# Reading an interface: a minibinder against a RidA family protein

Our target was a RidA family protein, with this sequence: MVRRAISPDELAETPYNHVIVDGGNIYMAGQVPRDSDGNIVGDDLETQSRKTFENIGILLEEVEKDFNDIAKITVYIMGKQETLDGYKKVYNEVFSEPYPCQTVIGTRPLGDSPVMIEIEAEVPME

The starting design was a minibinder of 65 residues: MSTIKLSIEALYDEEGKAAAKALFDRADAIADAYGDRVISDTWRMNPGPKFESFSLTITIEIEDR

Computed backbone of the complex, before any changes:
């Protein structure tokens, strides 16, 4: 069997594939708020969350899915965040009923990492 | 190894966010008291589907010596 690997030009080049389709399953790498040149977009949680969901949207289009097809997201918060309001705002703009399962995980301040958020999405293929 | 867990469940409103901040402040004080014996300091939150509510757990792991 030949698995299908997808790495769209709109996303940063990485040593891993952004999407693998194999055996009737879609596997997506966790997304960060990087543009196609690898630069971090935004210096606050709201802007970084928008870019991260934009990148997820690009991957969804590659596999003919949309945000309503996401069954679960796991959100990693990196660095010091006083509130999740910026993320919450974008989440509520992106999703509607039925909402995905969601877990948010983080560590207390980790120094000066420019990346504040990473999101893993799980999408059933059907 | 010793593990300290702090947790709340609250509405995601100004009072709930203040309670979460107070919980993080408490966790910070604990971590400061143990200093370099702190192995890890992590948290997990599970929001309701519309972010109307949340549960928050903060976990601090401390070296026994």
């Amino acid at each position: 069997m030949v698995r299908r690997a997808i790495s769209p030009d709109e996303l940063a080049e990485t040593p891993y594939n952004h999407v693998i389709v194999d055996g009737g399953n879609i596997y997506m790498a966790g997304q960060v708020p990087r543009d196609s040149d690898g630069n971090i977009v935004g210096d606050d949680l709201e802007t970084q969350s928008r870019k991260t969901f934009e990148n997820i949207g690009i991957l969804l289009e590659e596999v003919e899915k949309d945000f309503n097809d996401i069954a679960k997201i796991t959100v990693y918060i990196m660095g010091k965040q006083e509130t999740l309001d910026g993320y919450k705002k974008v989440y509520n703009e992106v999703f509607s009923e039925p909402y995905p399962c969601q877990t948010v995980i983080g560590t207390r301040p980790l120094g000066d990492s420019p990346v504040m958020i990473e999101i893993e999405a799980e999408v059933p293929m059907e | 190894m010793s593990t300290i867990k702090l947790s709340i469940e609250a509405l995601y409103d100004e009072e709930g966010k203040a309670a979460a901040k107070a919980l993080f402040d408490r966790a910070d004080a604990i971590a400061d008291a143990y200093g370099d014996r702190v192995i890890s300091d992590t948290w997990r939150m599970n929001p309701g589907p519309k972010f109307e509510s949340f549960s928050l757990t903060i976990t601090i792991e401390i070296e026994d010596r």

Every structure here was computed, and every verdict on binding is a prediction from a modelled interface, with nothing measured.

Let me begin with the site. The binder's second strand lay alongside the target strand running from Gln102 to Thr107. Binder residues Asp41, Trp43 and Met45 made backbone hydrogen bonds to the target's Arg108, Gly106 and Val104, respectively. At one end, the binder's first helix also met Arg108. Elsewhere, binder Tyr12 and Lys17 reached target Asp85, while the binder loop from Pro49 to Phe51 rested against the target's Tyr87, Lys88, Tyr91 and Tyr99.

Each step mutated the best design so far, which I will call the reference, and was judged against it.

## 1. F24W

With F24W in place, the target was predicted to be engaged less well than by the reference. Phe24, in the binder's first helix, had rested against target Arg108 and hydrogen-bonded to it through the backbone. The tryptophan variant could not be placed reliably, so I can only suggest that its larger ring was hard to accommodate. Phe24 stayed.

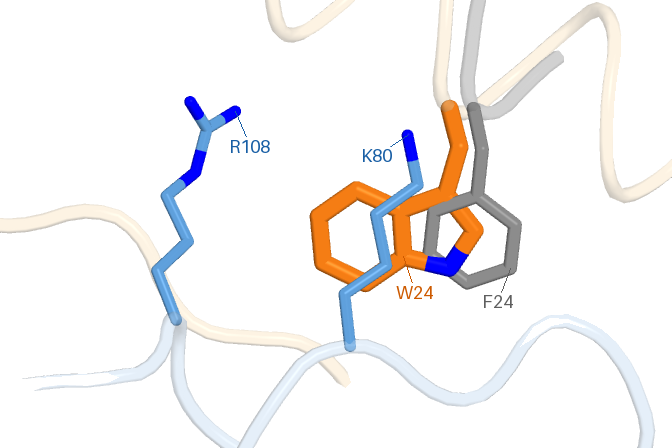
F24W is shown with the old side chain in gray, the new one in orange, and target residues Lys80 and Arg108 in blue. Throughout, dashed lines are the polar contacts of just the one model drawn; the text counts only contacts that most of the models share.

## 2. D41E

Under D41E, the computed affinity moved upward. On the binder's second strand, Asp41 had met target Arg108 through a backbone hydrogen bond, packing and a salt bridge, and glutamate did all the same things. The contacts therefore did not explain the gain, although the extra methylene may have let the charges meet more comfortably. This variant became the reference.

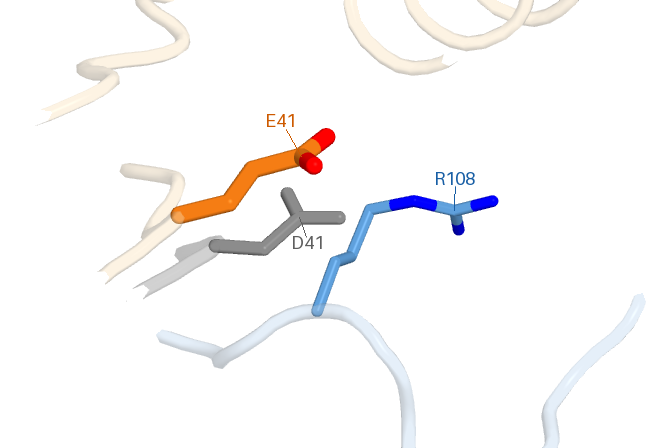
D41E is shown beside target Arg108.

## 3. N46D

The way I read the prediction, N46D was a loss for binding. Asn46, further along the binder strand, had hydrogen-bonded to target Thr103 and to the backbone of Gln102. Aspartate hardly reached either. It has nearly the same shape as asparagine but lacks the amide's hydrogen-bond donor, which I suspect this spot needed. Asn46 was kept.

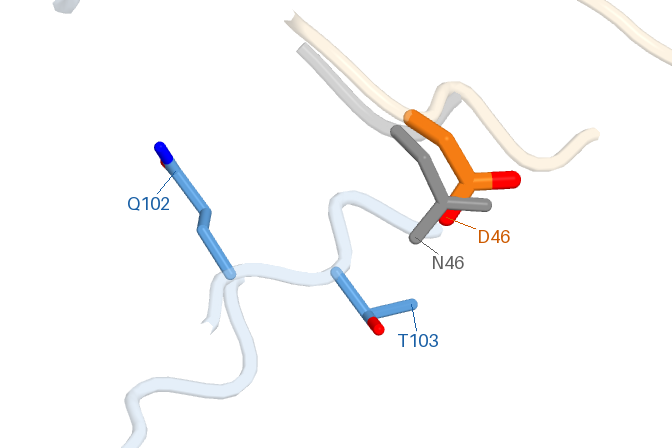
N46D is shown with target Gln102 and Thr103.

## 4. K50E

For the K50E variant, the predicted strength of binding stayed about the same. In the reference, the binder's loop residue Lys50 lay against target Tyr99 and formed a salt bridge with Glu97. Glutamate gave up the bridge but kept the tyrosine contact, which suggests that this charge pair contributed little. The mutation was not carried forward.

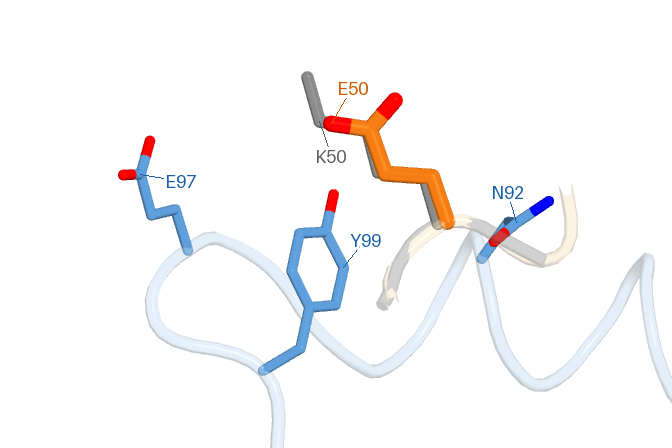
K50E is shown among target Asn92, Glu97 and Tyr99.

## 5. E9S/F24L

Once E9S/F24L was introduced, the binder was predicted to hold the target more tightly. Position 9, on the binder's first strand, had no lasting contact with the target as either glutamate or serine. At position 24, leucine leaned on target Arg108 as phenylalanine had.

It is tempting to think that a smaller side chain suited that space, especially after the tryptophan result. But the mutations came together, and I cannot credit either alone. Both entered the reference.

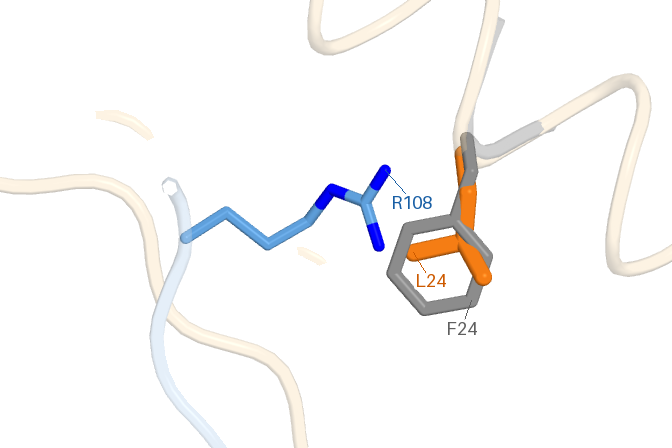
F24L is shown next to target Arg108.

## 6. D28E/W43R

With D28E/W43R in place, modelled engagement of the target was far worse. Asp28, on the binder's helix, had formed a salt bridge with target Arg108. Binder Trp43 had spread across the target's Ile77, Val104, Ile105, Gly106 and Arg108.

The variant gave no trustworthy bound arrangement. My suspicion falls on exchanging a broad aromatic ring for a positive charge, over a largely nonpolar patch and beside another arginine, but D28E may have contributed. Neither was kept.

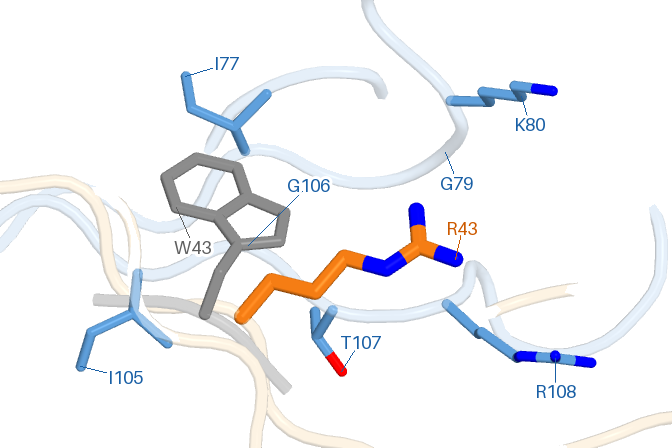
W43R is shown with target residues including Ile77, Ile105, Gly106 and Arg108.

## 7. E41V

Under E41V, the predicted affinity rose. Valine gave up the binder's salt bridge from this position to target Arg108, while preserving the backbone hydrogen bond and the packing. Nearby, contact with target Thr107 passed from binder Thr42 to Trp43.

How could losing a salt bridge help? Valine branches at its beta carbon and favors strands, so it may have steadied the pairing, while binder Asp28 still offered Arg108 a negative partner. That would also fit glutamate beating aspartate, a poor strand former. Val41 joined the reference.

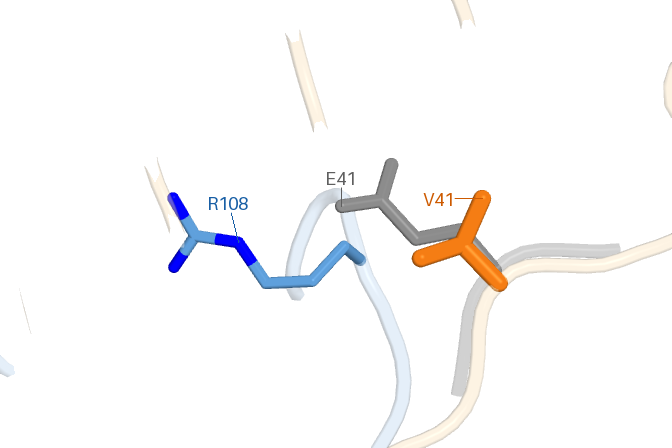
E41V is shown against target Arg108.

## 8. W43K/R44K

As I see it, W43K/R44K was a large loss for predicted binding. Binder Lys43 kept its backbone bond and contact with target Gly106, but lost the rest of the surface that tryptophan had covered. Its neighbor Lys44 still touched target Thr103, as arginine had, and also reached Ile105.

The damage extended to target Arg108, which lost its packing with binder Leu24, its salt bridge with Asp28 and its backbone bond with Val41. A new contact between binder Pro47 and target Val104 did not compensate. I infer that Trp43 supported this whole end of the interface, though again it was not changed alone. The reference stood.

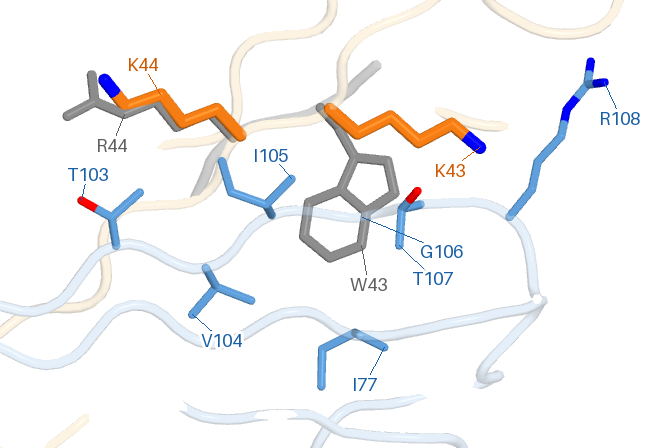
W43K/R44K is shown with target Ile77 and the stretch from Thr103 to Arg108.

## 9. K50R

For the K50R variant, the computed strength of binding persisted at about the reference level. Arginine lay against target Tyr99, just as lysine did in this reference. Lysine, glutamate and arginine had now all made that contact with similar results, so charge seemed unimportant at this binder position. Lys50 remained.

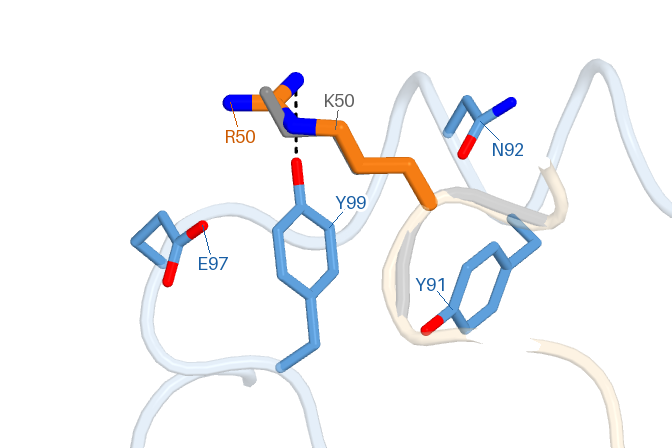
K50R is shown near target Tyr91, Asn92, Glu97 and Tyr99.

## 10. N46Q/F51Y

Once N46Q/F51Y was made, the binder was expected to bind far more loosely. Binder Asn46 had supplied hydrogen bonds to target Gln102 and Thr103, and Phe51 had nestled against Tyr87, Lys88 and Tyr91 on the target helix.

The variant's position on the target was too uncertain to interpret. Glutamine's extra length might have misplaced the amide, or tyrosine's hydroxyl might have fitted poorly against the helix. Both mutations were dropped.

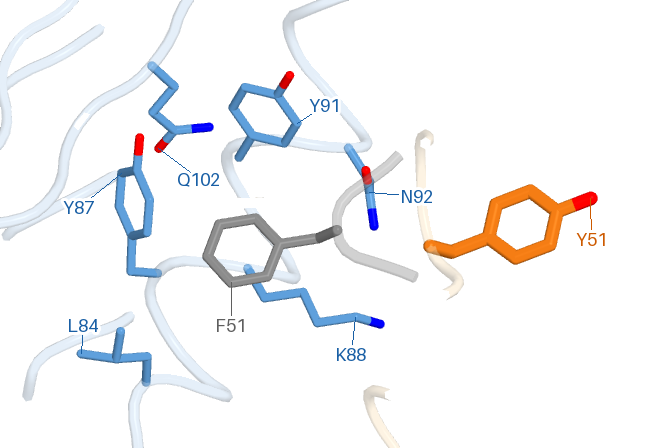
F51Y is shown, with the variant laid onto the earlier design's pose, among target residues including Tyr87, Lys88 and Tyr91.

## 11. Y12A

With Y12A in place, the target was engaged far less well in the prediction. From a binder loop, Tyr12 had hydrogen-bonded to the backbone of target Leu84 and Asp85 and to the Asp85 side chain, while leaning on Lys88. Alanine has neither the ring nor the hydroxyl, and no dependable complex emerged. Because this was a single mutation, it pointed directly to the importance of Tyr12, which stayed.

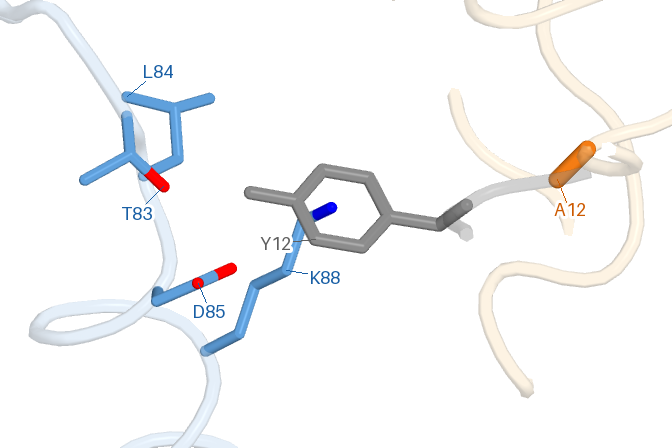
Y12A is shown with target Thr83, Leu84, Asp85 and Lys88.

## 12. V41L

Under V41L, the modelled affinity moved downward. Leucine preserved valine's contacts with target Arg108 and even added a hydrogen bond from its backbone to Thr107. However, binder Trp43 no longer lay against Thr107 or Arg108, and binder Thr42 took over the Thr107 contact. Perhaps the longer side chain, without beta branching, shifted the strand at the tryptophan's expense. Val41 was retained.

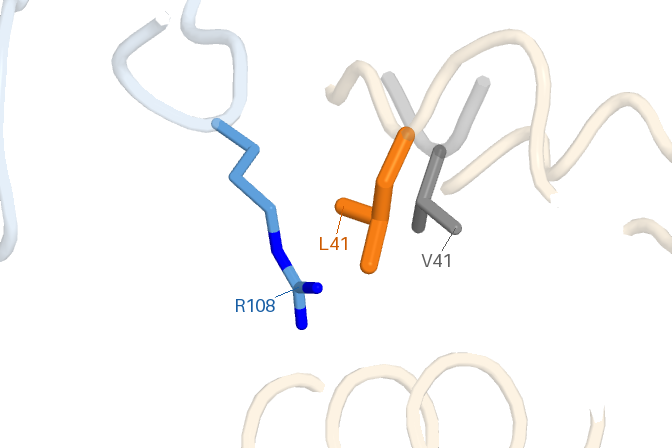
V41L is shown beside target Arg108.

## 13. P49S

By my reading, P49S was a loss for predicted binding. In the binder's loop, serine reproduced proline's backbone hydrogen bond to target Tyr91 and its contact with Tyr99, so the contacts offered no explanation. Proline restricts the backbone and may have held the loop in a useful shape. The reference kept it.

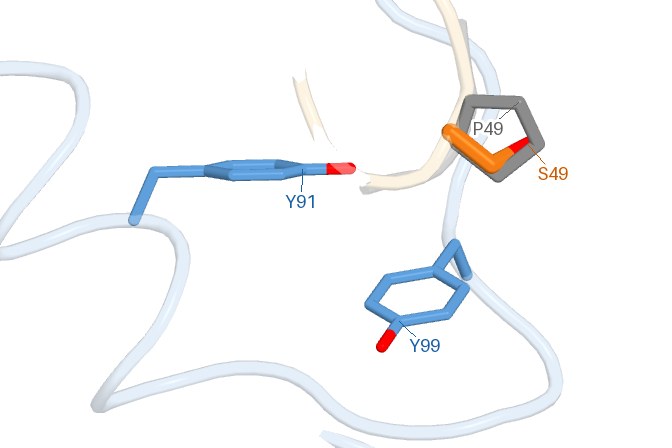
P49S is shown with target Tyr91 and Tyr99.

## 14. K17R

For the K17R variant, the expected strength of binding shrank. Lys17, on the binder's helix, had touched target Thr83 and formed a salt bridge with Asp85. Arginine only grazed them, and binder Tyr12 also lost its hydrogen bond to the Asp85 backbone. The charge was unchanged, so the bulkier head group probably fitted this corner less well. Lys17 stayed.

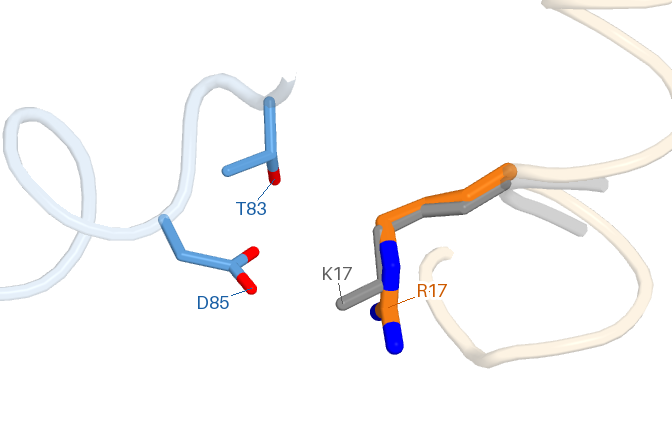
K17R is shown near target Thr83 and Asp85.

## 15. V41D/F51L

Once V41D/F51L was introduced, the binder was predicted to hold on far more loosely. Binder Asp41 regained a salt bridge with target Arg108 but lost the backbone bond to it. Leu51 kept phenylalanine's partners on the target helix and added a hydrogen bond from its backbone to Lys88.

Elsewhere, binder Asp28 gained a salt bridge with target Lys80, but Trp43 lost its packing against the target's Thr107 and Arg108, and Asn46 lost its bond to Gln102. New charge pairs apparently could not make up for a disturbed strand, though I cannot divide the blame between the mutations. Neither was kept.

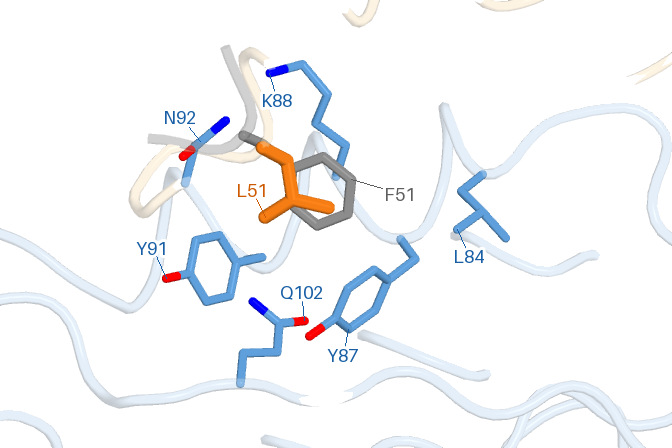
F51L is shown among target residues including Tyr87, Lys88 and Tyr91.

## 16. V41L/P49S

With V41L/P49S in place, computed engagement of the target was worse than with the reference. Each mutation behaved as it had alone. Binder Ser49 kept proline's contacts, and Leu41 added its backbone bond to target Thr107. Binder Thr42 again picked up Thr107, while Trp43 lost its packing there and against Arg108. Neither mutation rescued the other, and the reference was unchanged.

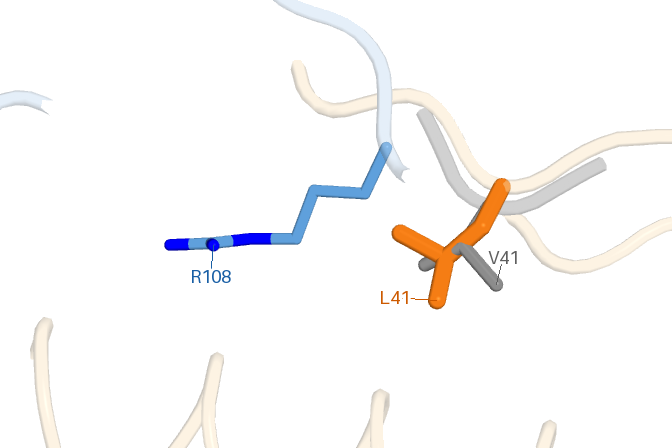
V41L, from the V41L/P49S variant, is shown with target Arg108.

## What this target wants from a binder

The best design was the one from step 7, carrying E9S/F24L/D41V relative to the start. It was predicted to bind far better than the starting design, and its interface was modelled with confidence.

Its sequence was: MSTIKLSISALYDEEGKAAAKALLDRADAIADAYGDRVISVTWRMNPGPKFESFSLTITIEIEDR

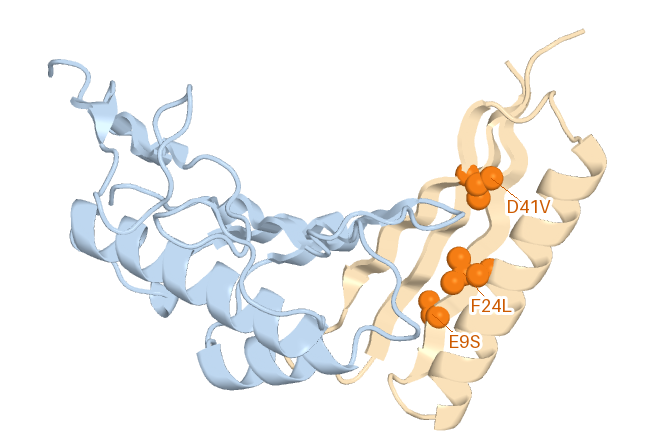
The final complex is shown with the target in pale blue, the binder in pale orange, and the side chains changed by E9S/F24L/D41V as orange spheres.

So what should you take away? The predictions favored a binder strand paired with the target's backbone through positions 41, 43 and 45. Valine did best of the residues tried at 41, ahead of the acidic residues and leucine. Tryptophan at 43 covered the patch around target Ile77 and Gly106, and both variants that put a positive charge there fared far worse, each alongside another mutation. Position 46 favored asparagine's short amide. Met45 was never varied.

Around that strand, the predictions favored tyrosine at binder position 12 and lysine at 17 facing target Asp85, and proline in the loop at 49. They argued against alanine, arginine and serine, respectively, at those positions, and against tryptophan at 24. Binder Leu24 and Asp28 beside target Arg108, and Phe51 against the target helix, belonged to the best design, though the evidence for each came from paired mutations. Position 50 tolerated either charge.

Above all, avoid adding a salt bridge or hydrogen bond at the cost of the strand pairing or the tryptophan's packing. In these models, that trade did not pay.